Student: The target is a ferrous iron transporter FeoA-like domain-containing protein, with this sequence: MKLFRRATDIQTDSAMTLAQASVGCSLRINSIKGAACDRLRSMGFCESMEVKKLSNGHNMLCTVCGTKLALNKKLAAQILVCPV

The starting antibody Fv, numbered sequentially along its heavy (HC) and light (LC) chains, is: VH: EVQLQESGPSLVKPSQTLSLTCSVTGDSISYGDWSWIRKFPGNKLEYMGYILGIGISKYHPSLKSRISITRDTSKNQYYLQLNSVTTEDTATYYCARGLLDYWGQGTSVTVSS VL: DIVLTQSPATLSVTPGDSVSLSCRASQSIKRSLHWYQQKSHESPRLLIKYRNELESGIPSRFSGSGSGTDFTLSINSVETEDFGMYFCQQSRDSPWTFGGGTKLEIK

Structure prediction before any mutation:
Amino acid sequence: MKLFRRATDIQTDSAMTLAQASVGCSLRINSIKGAACDRLRSMGFCESMEVKKLSNGHNMLCTVCGTKLALNKKLAAQILVCPV
Amino acid sequence: EVQLQESGPSLVKPSQTLSLTCSVTGDSISYGDWSWIRKFPGNKLEYMGYILGIGISKYHPSLKSRISITRDTSKNQYYLQLNSVTTEDTATYYCARGLLDYWGQGTSVTVSS
Amino acid sequence: DIVLTQSPATLSVTPGDSVSLSCRASQSIKRSLHWYQQKSHESPRLLIKYRNELESGIPSRFSGSGSGTDFTLSINSVETEDFGMYFCQQSRDSPWTFGGGTKLEIK
Repeated sequence: MKLFRRATDIQTDSAMTLAQASVGCSLRINSIKGAACDRLRSMGFCESMEVKKLSNGHNMLCTVCGTKLALNKKLAAQILVCPV
Repeated sequence: EVQLQESGPSLVKPSQTLSLTCSVTGDSISYGDWSWIRKFPGNKLEYMGYILGIGISKYHPSLKSRISITRDTSKNQYYLQLNSVTTEDTATYYCARGLLDYWGQGTSVTVSS
Repeated sequence: DIVLTQSPATLSVTPGDSVSLSCRASQSIKRSLHWYQQKSHESPRLLIKYRNELESGIPSRFSGSGSGTDFTLSINSVETEDFGMYFCQQSRDSPWTFGGGTKLEIK
């Protein structure tokens, strides 16, 4: 039984974190690495979903599916992304 | 295997409220995005809106005044409520996950006197 | 709203033919374009995400190309199970929108 789709369907050698990404970039979530995976997934950060980074800082602002959310840098560092 | 299943009435009278349930198995609605889509006669598809696992909903602007999407994580179900329906709301209604990779089978709803 | 225009509305072919279905966006959606198949009495099925990424279990005769505003779904050597409706969908801007569909039918 297949429970959900994983980011391994799309592999890149140069994945970066949402914390590292440039402001204004539209990005796609590859995977979430770290202890906050369930929390981030409940906020809409799931594989293949688009996210747009709106600001930098300790508490960065981004959108997921049109919903504006604030993430601290530690949480954003757990979200692996690639450019759309 | 992730499965979604719509349930609810197949006939609703004009001015009434359409209420549908999506039952999900094989995945938890506490995570990700959970959507409602409808297909009108003539094969036109409309994305109606979604709910996040944390309970935040977003809606198509044309429906915002009369739509509500809610969920019950303990039942692993989420819901569509569409108020003040007209015959133009006659459609097949689908629930779907995330980037629309899993869809329910669809439920046909007719709005008629 | 981003309008997606699919053409042709109907495409009649013989099994074994190779075909291309067009989807044109009213503004750039970069590569945030997805393709679905819907057969009679079935739900839509995701074929291709993000322009050219084939979903697991989808035959390799399906492929996607394009970018920006012009996108193409190609089917090499159409099989009898391929007949049905094909829809494109964009996820670049809210609200997400679908194309009007192309019906692939047997000649």

Every structure and effect on binding discussed here comes from computation rather than measurement.

What happens with HC I54N, LC Y50L and LC E55Q?

Tutor: This mutant is predicted to diminish binding. In the starting design, HC I54 rests against target S42 and M43, while LC Y50 lies on target R28 and S48 and hydrogen-bonds to the S48 backbone. LC E55 has no stable contact. The mutant cannot be placed reliably, so lost packing is only a plausible explanation.

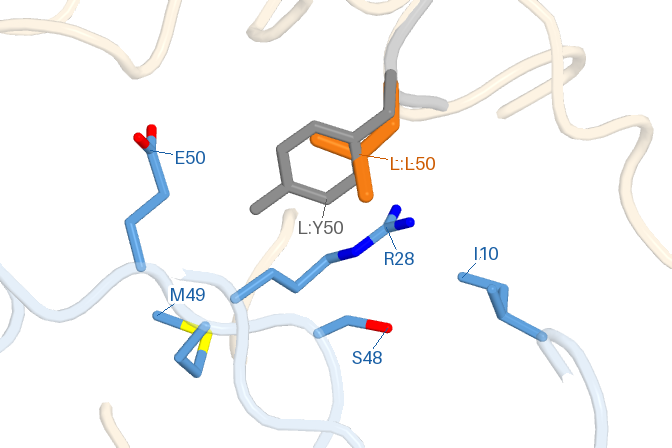
LC Y50L is overlaid on the earlier pose near target R28, S48 and E50, with the old side chain gray, the new one orange and the target blue. In every panel, a dashed line is a polar contact in that particular model; some don't hold up in repeat predictions, and the text doesn't count them.

Student: What about HC G32Y, LC R31Y and LC Y50N?

Tutor: These are also predicted to be harmful. HC G32 makes a backbone hydrogen bond with target R41, where a ring may be hard to fit. LC R31 touches target V84 but sits near the similarly charged target R28. That repulsion is removed, but so is the LC Y50 ring, and the new pose is too uncertain to separate the effects.

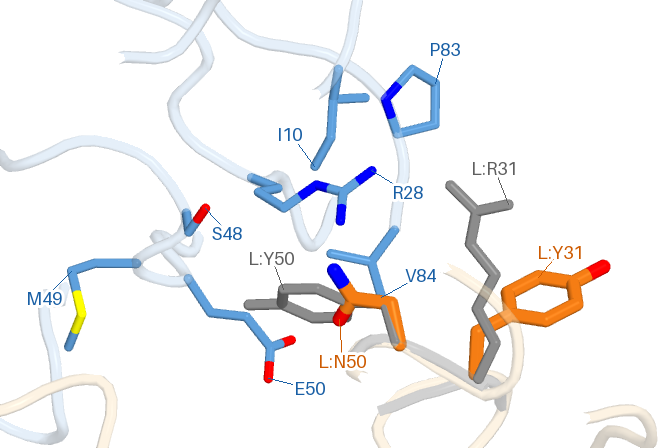
LC Y50N and LC R31Y are overlaid on the earlier pose beside target R28, S48, E50 and V84.

Student: And HC S30L, HC D33L and LC R92L?

Tutor: They are predicted to boost binding greatly, and all enter the running best. HC D33 only grazes target G44, M49 and C65, whereas leucine settles against M49 and C65, whose sulfur-containing side chains probably suit a nonpolar partner. LC R92L gives up a hydrogen bond to target S26, and the repulsion between LC R31 and target R28 disappears. HC position 30 skims target S42 either way. No single substitution can take the credit.

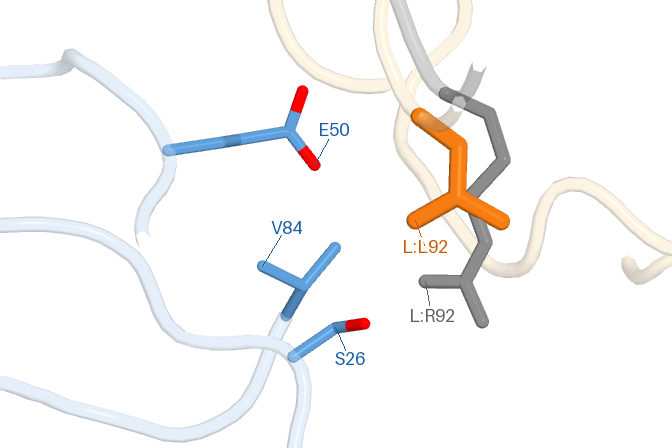
LC R92L is shown with target S26, E50 and V84.

Student: How do HC L33P, LC K30Y and LC S32A fare?

Tutor: The combination is predicted to diminish binding. Proline keeps the contacts with target M49 and C65, and the new tyrosine hardly reaches target V84. Alanine lacks the hydroxyl through which LC S32 bonds to target E50, which may account for some of the loss. HC L52 also moves from target T67 to M43.

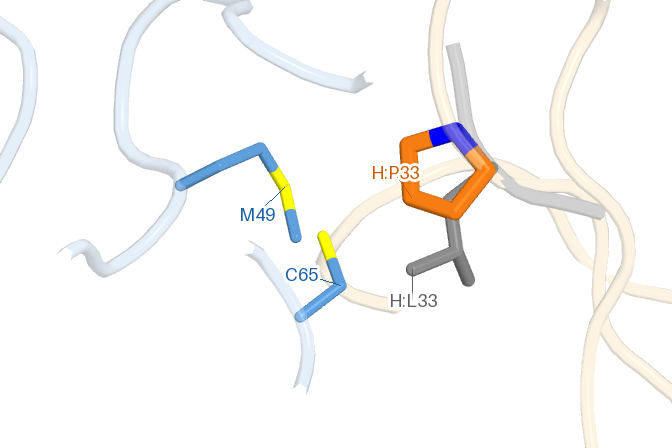
HC L33P is shown beside target M49 and C65.

Student: What does HC Y31G do alone?

Tutor: It is predicted to be harmful. The tyrosine lies against D38, R41 and S42 on a target helix, while glycine only brushes the last two. This suggests that the ring's coverage of the helix matters.

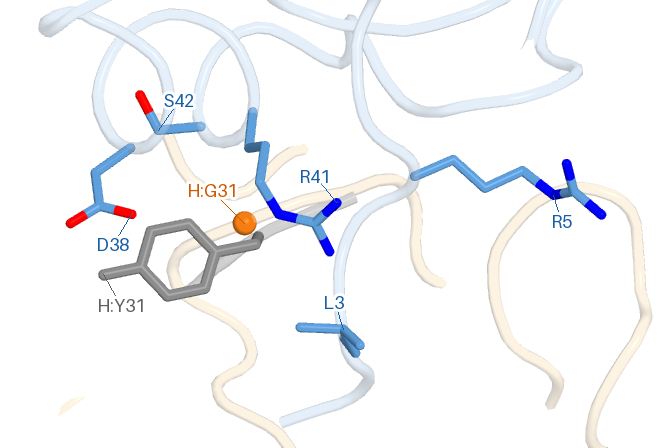
HC Y31G is shown near target D38, R41 and S42.

Student: Suppose we combine HC G32Q, LC Y50N and LC L92K?

Tutor: That is predicted to diminish binding sharply. It replaces the glycine bonded to target R41 and the ring spanning target R28, S48 and E50. LC L92 has only marginal contact to lose. The first two are natural suspects, but without a dependable pose the cause stays open.

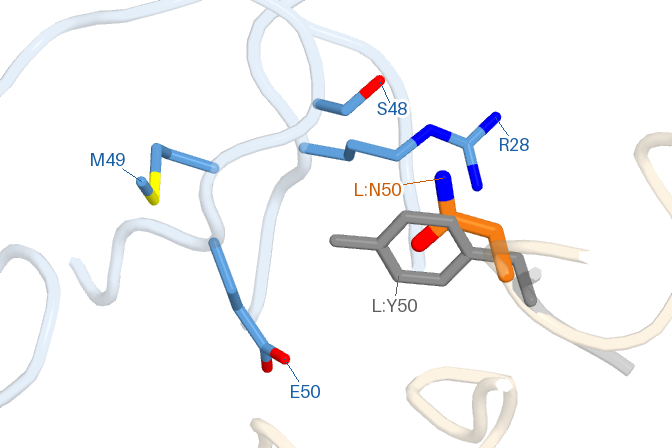
LC Y50N is shown with target R28, S48, M49 and E50.

Student: What about HC L30T, HC Y31D and LC K49Q?

Tutor: Together they are predicted to be harmful. The aspartate forms a salt bridge with target R41, glutamine removes a positive charge near target R28, and HC L99 gains contact with target S48 and M49. Threonine changes little. However, the tyrosine's contacts with target D38 and S42 are gone, and better charge pairing apparently does not make up for them.

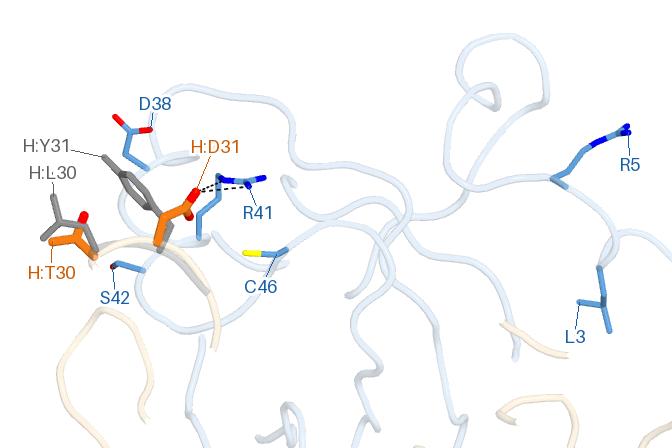
HC Y31D and HC L30T are shown near target D38, R41 and S42.

Student: And LC K30L by itself?

Tutor: This one is predicted to boost binding, and it joins the running best. Lysine only skirts target S26 and V84, whereas leucine nestles against V84. A branched hydrocarbon is probably a better neighbor for valine than a flexible, charged chain.

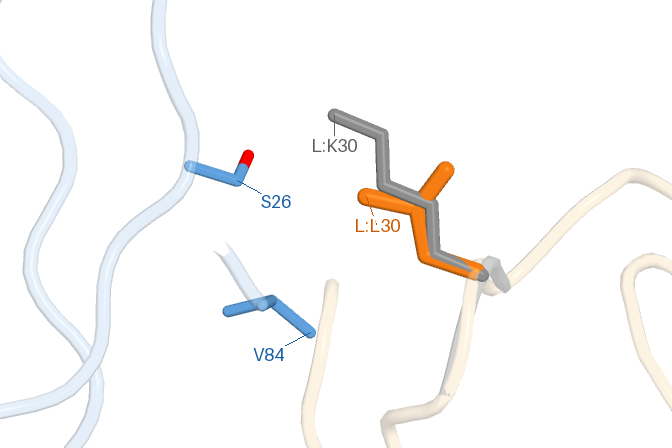
LC K30L is shown with target S26 and V84.

Student: What follows from HC L30S, HC L33P and LC L30K?

Tutor: The mutant is predicted to diminish binding. Restoring the LC lysine gives up the close contact with target V84, a likely cost given the previous result. Serine still grazes target S42 and proline still meets target M49 and C65, so their contributions are unclear.

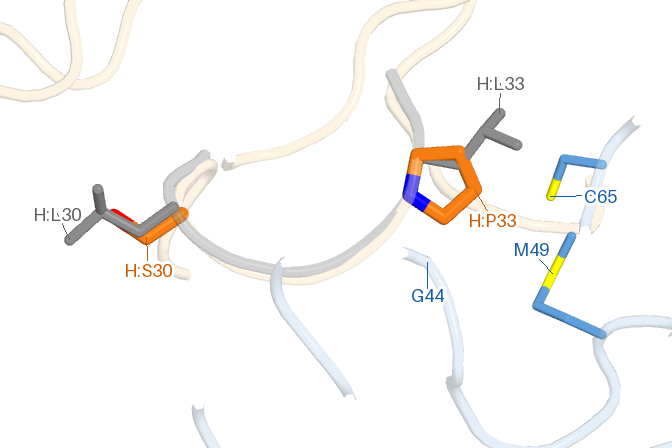
HC L33P and HC L30S are shown with target G44, M49 and C65.

Student: How about LC S32D?

Tutor: It is predicted to be very harmful. Serine hydrogen-bonds to target E50, while aspartate puts a negative charge beside that glutamate. The pose shifts, parting HC L33 from target M49 and HC Y50 from target C65. New salt bridges, from the aspartate to target K52 and from LC R31 to target E50, do not rescue it. A local repulsion seems to unsettle the wider interface.

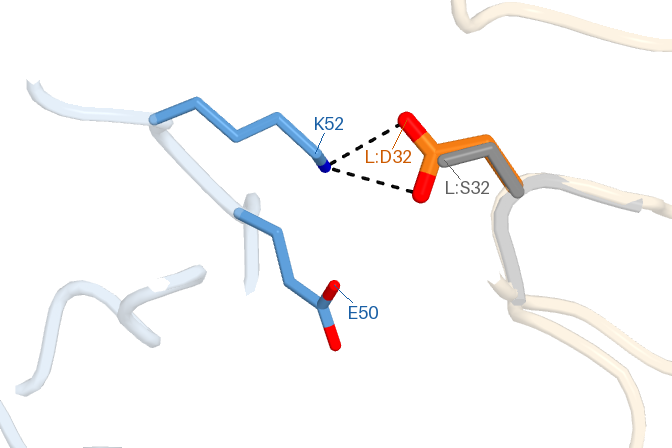
LC S32D is shown near target E50 and K52, with the old binder overlaid on the new pose.

Student: What does HC S57T do?

Tutor: It is predicted to be harmless, leaving binding about the same. Neither side chain makes a lasting contact with the target, and the running best keeps serine.

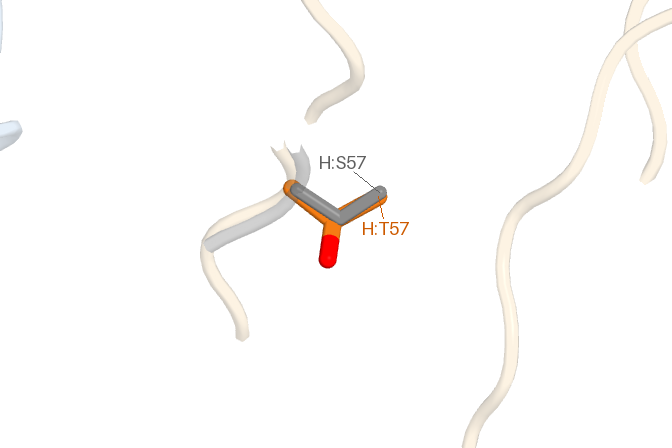
HC S57T is shown with no target residue close enough to draw.

Student: And HC Y50N, HC G53D and LC Y50E?

Tutor: They are predicted to diminish binding severely. HC Y50 leans on target C65 and hydrogen-bonds to its backbone and to target T67. HC G53 makes a backbone bond with target S42, and LC Y50 covers target R28, S48, E50 and V84. No trustworthy pose emerges, but losing both rings and adding acidic groups could disturb all these sites.

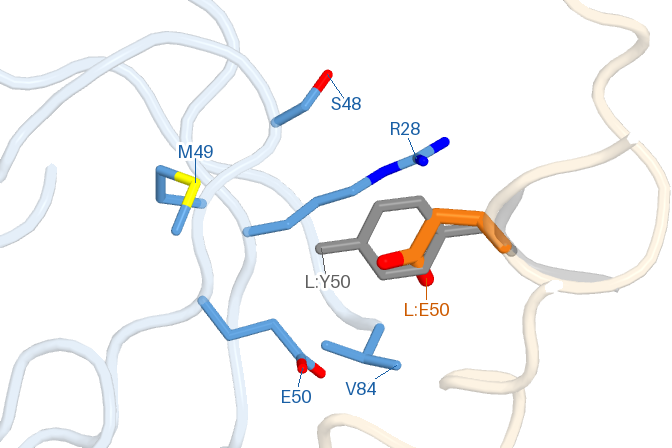
LC Y50E is overlaid on the earlier pose near target R28, S48, E50 and V84.

Student: What about HC K58N, LC Y50F and LC R51W?

Tutor: This set is predicted to be helpful, and the mutant becomes the running best. HC K58N trades contact with target G66 for a hydrogen bond to target T67. Phenylalanine stays against target R28, S48 and E50 but loses the S48 hydrogen bond and the V84 contact, suggesting that the ring matters more than the hydroxyl. HC L99 takes over from LC W96 at target M49. LC position 51 has no consistent contact before or after, so contacts cannot explain any part it plays.

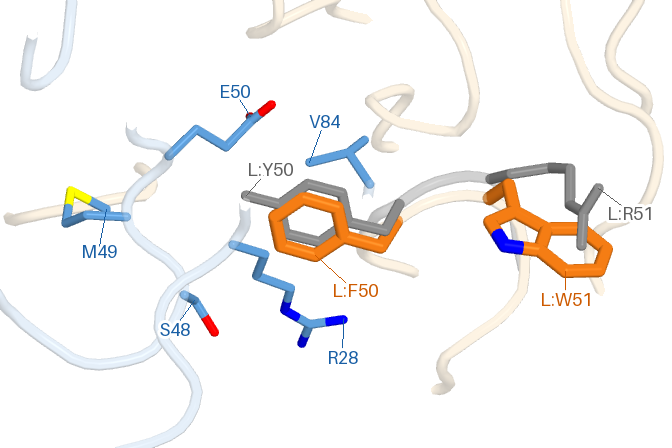
LC Y50F and LC R51W are shown with target R28, S48, E50 and V84.

Student: How do HC G32Q, HC I54R and LC W96M turn out?

Tutor: They are predicted to be strongly harmful. Glutamine reaches target C46 but loses the backbone bond to target R41. Arginine keeps the bond to target S42 but lets go of M43, and methionine scarcely meets target C65, where tryptophan fits closely. The hydrogen bonds from HC G53 and HC N58 also vanish, so the damage may well be shared.

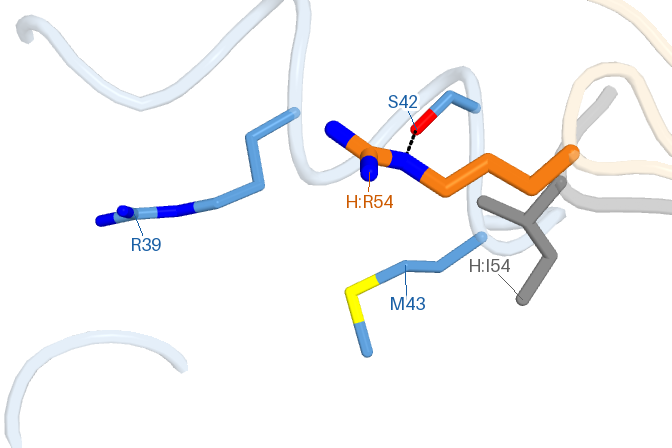
HC I54R is shown beside target R39, S42 and M43.

Student: And HC L33P, HC I54Y and HC L99M?

Tutor: This mutant is predicted to diminish binding. Proline contacts target M49 and C65, and methionine reaches target M49 and E50. The new tyrosine keeps target M43 and the backbone bond to target S42, but neither it nor HC Y31 now fits snugly against that serine. A looser hold on the helix may outweigh the added contacts.

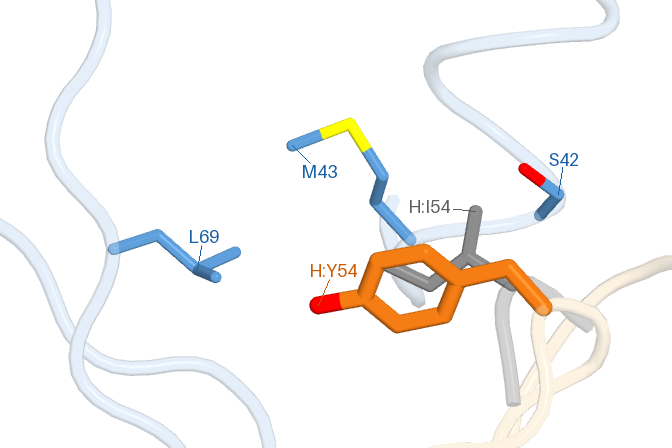
HC I54Y is shown with target S42, M43 and L69.

Student: Which design is best overall?

Tutor: The one carrying HC S30L, D33L and K58N with LC K30L, Y50F, R51W and R92L. Together these are predicted to boost binding greatly over the start, with a confidently modelled interface. Its sequence is: VH: EVQLQESGPSLVKPSQTLSLTCSVTGDSILYGLWSWIRKFPGNKLEYMGYILGIGISNYHPSLKSRISITRDTSKNQYYLQLNSVTTEDTATYYCARGLLDYWGQGTSVTVSS VL: DIVLTQSPATLSVTPGDSVSLSCRASQSILRSLHWYQQKSHESPRLLIKFWNELESGIPSRFSGSGSGTDFTLSINSVETEDFGMYFCQQSLDSPWTFGGGTKLEIK

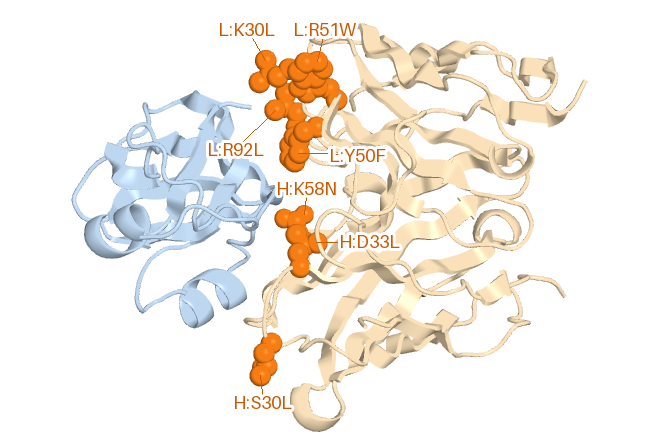
The whole final complex is shown with the target pale blue, the binder pale orange and the side chains that differ from the start as orange spheres.

Student: So what does this target want from a binder?

Tutor: Along the target helix, the predictions favor tyrosine at HC 31 and isoleucine at HC 54, with glycines at HC 32 and 53 making backbone bonds. Around target M49 and C65, they favor nonpolar and aromatic side chains: HC L33, HC Y50, HC L99 and LC W96. They also favor leucine at LC 30 against target V84 and a ring at LC 50 over target R28, S48 and E50. The best design adds polar links from LC S32 and LC S91 to target E50, from HC Y50 and HC N58 to target T67, and from LC E53 to target R28.

The clearest predicted liabilities are an acid at LC 32, a missing side chain at HC 31 and lysine in place of leucine at LC 30. Bulk at HC 32, proline at HC 33, replacing HC I54 and losing the ring at LC 50 also look unfavorable, though each appears only alongside other substitutions.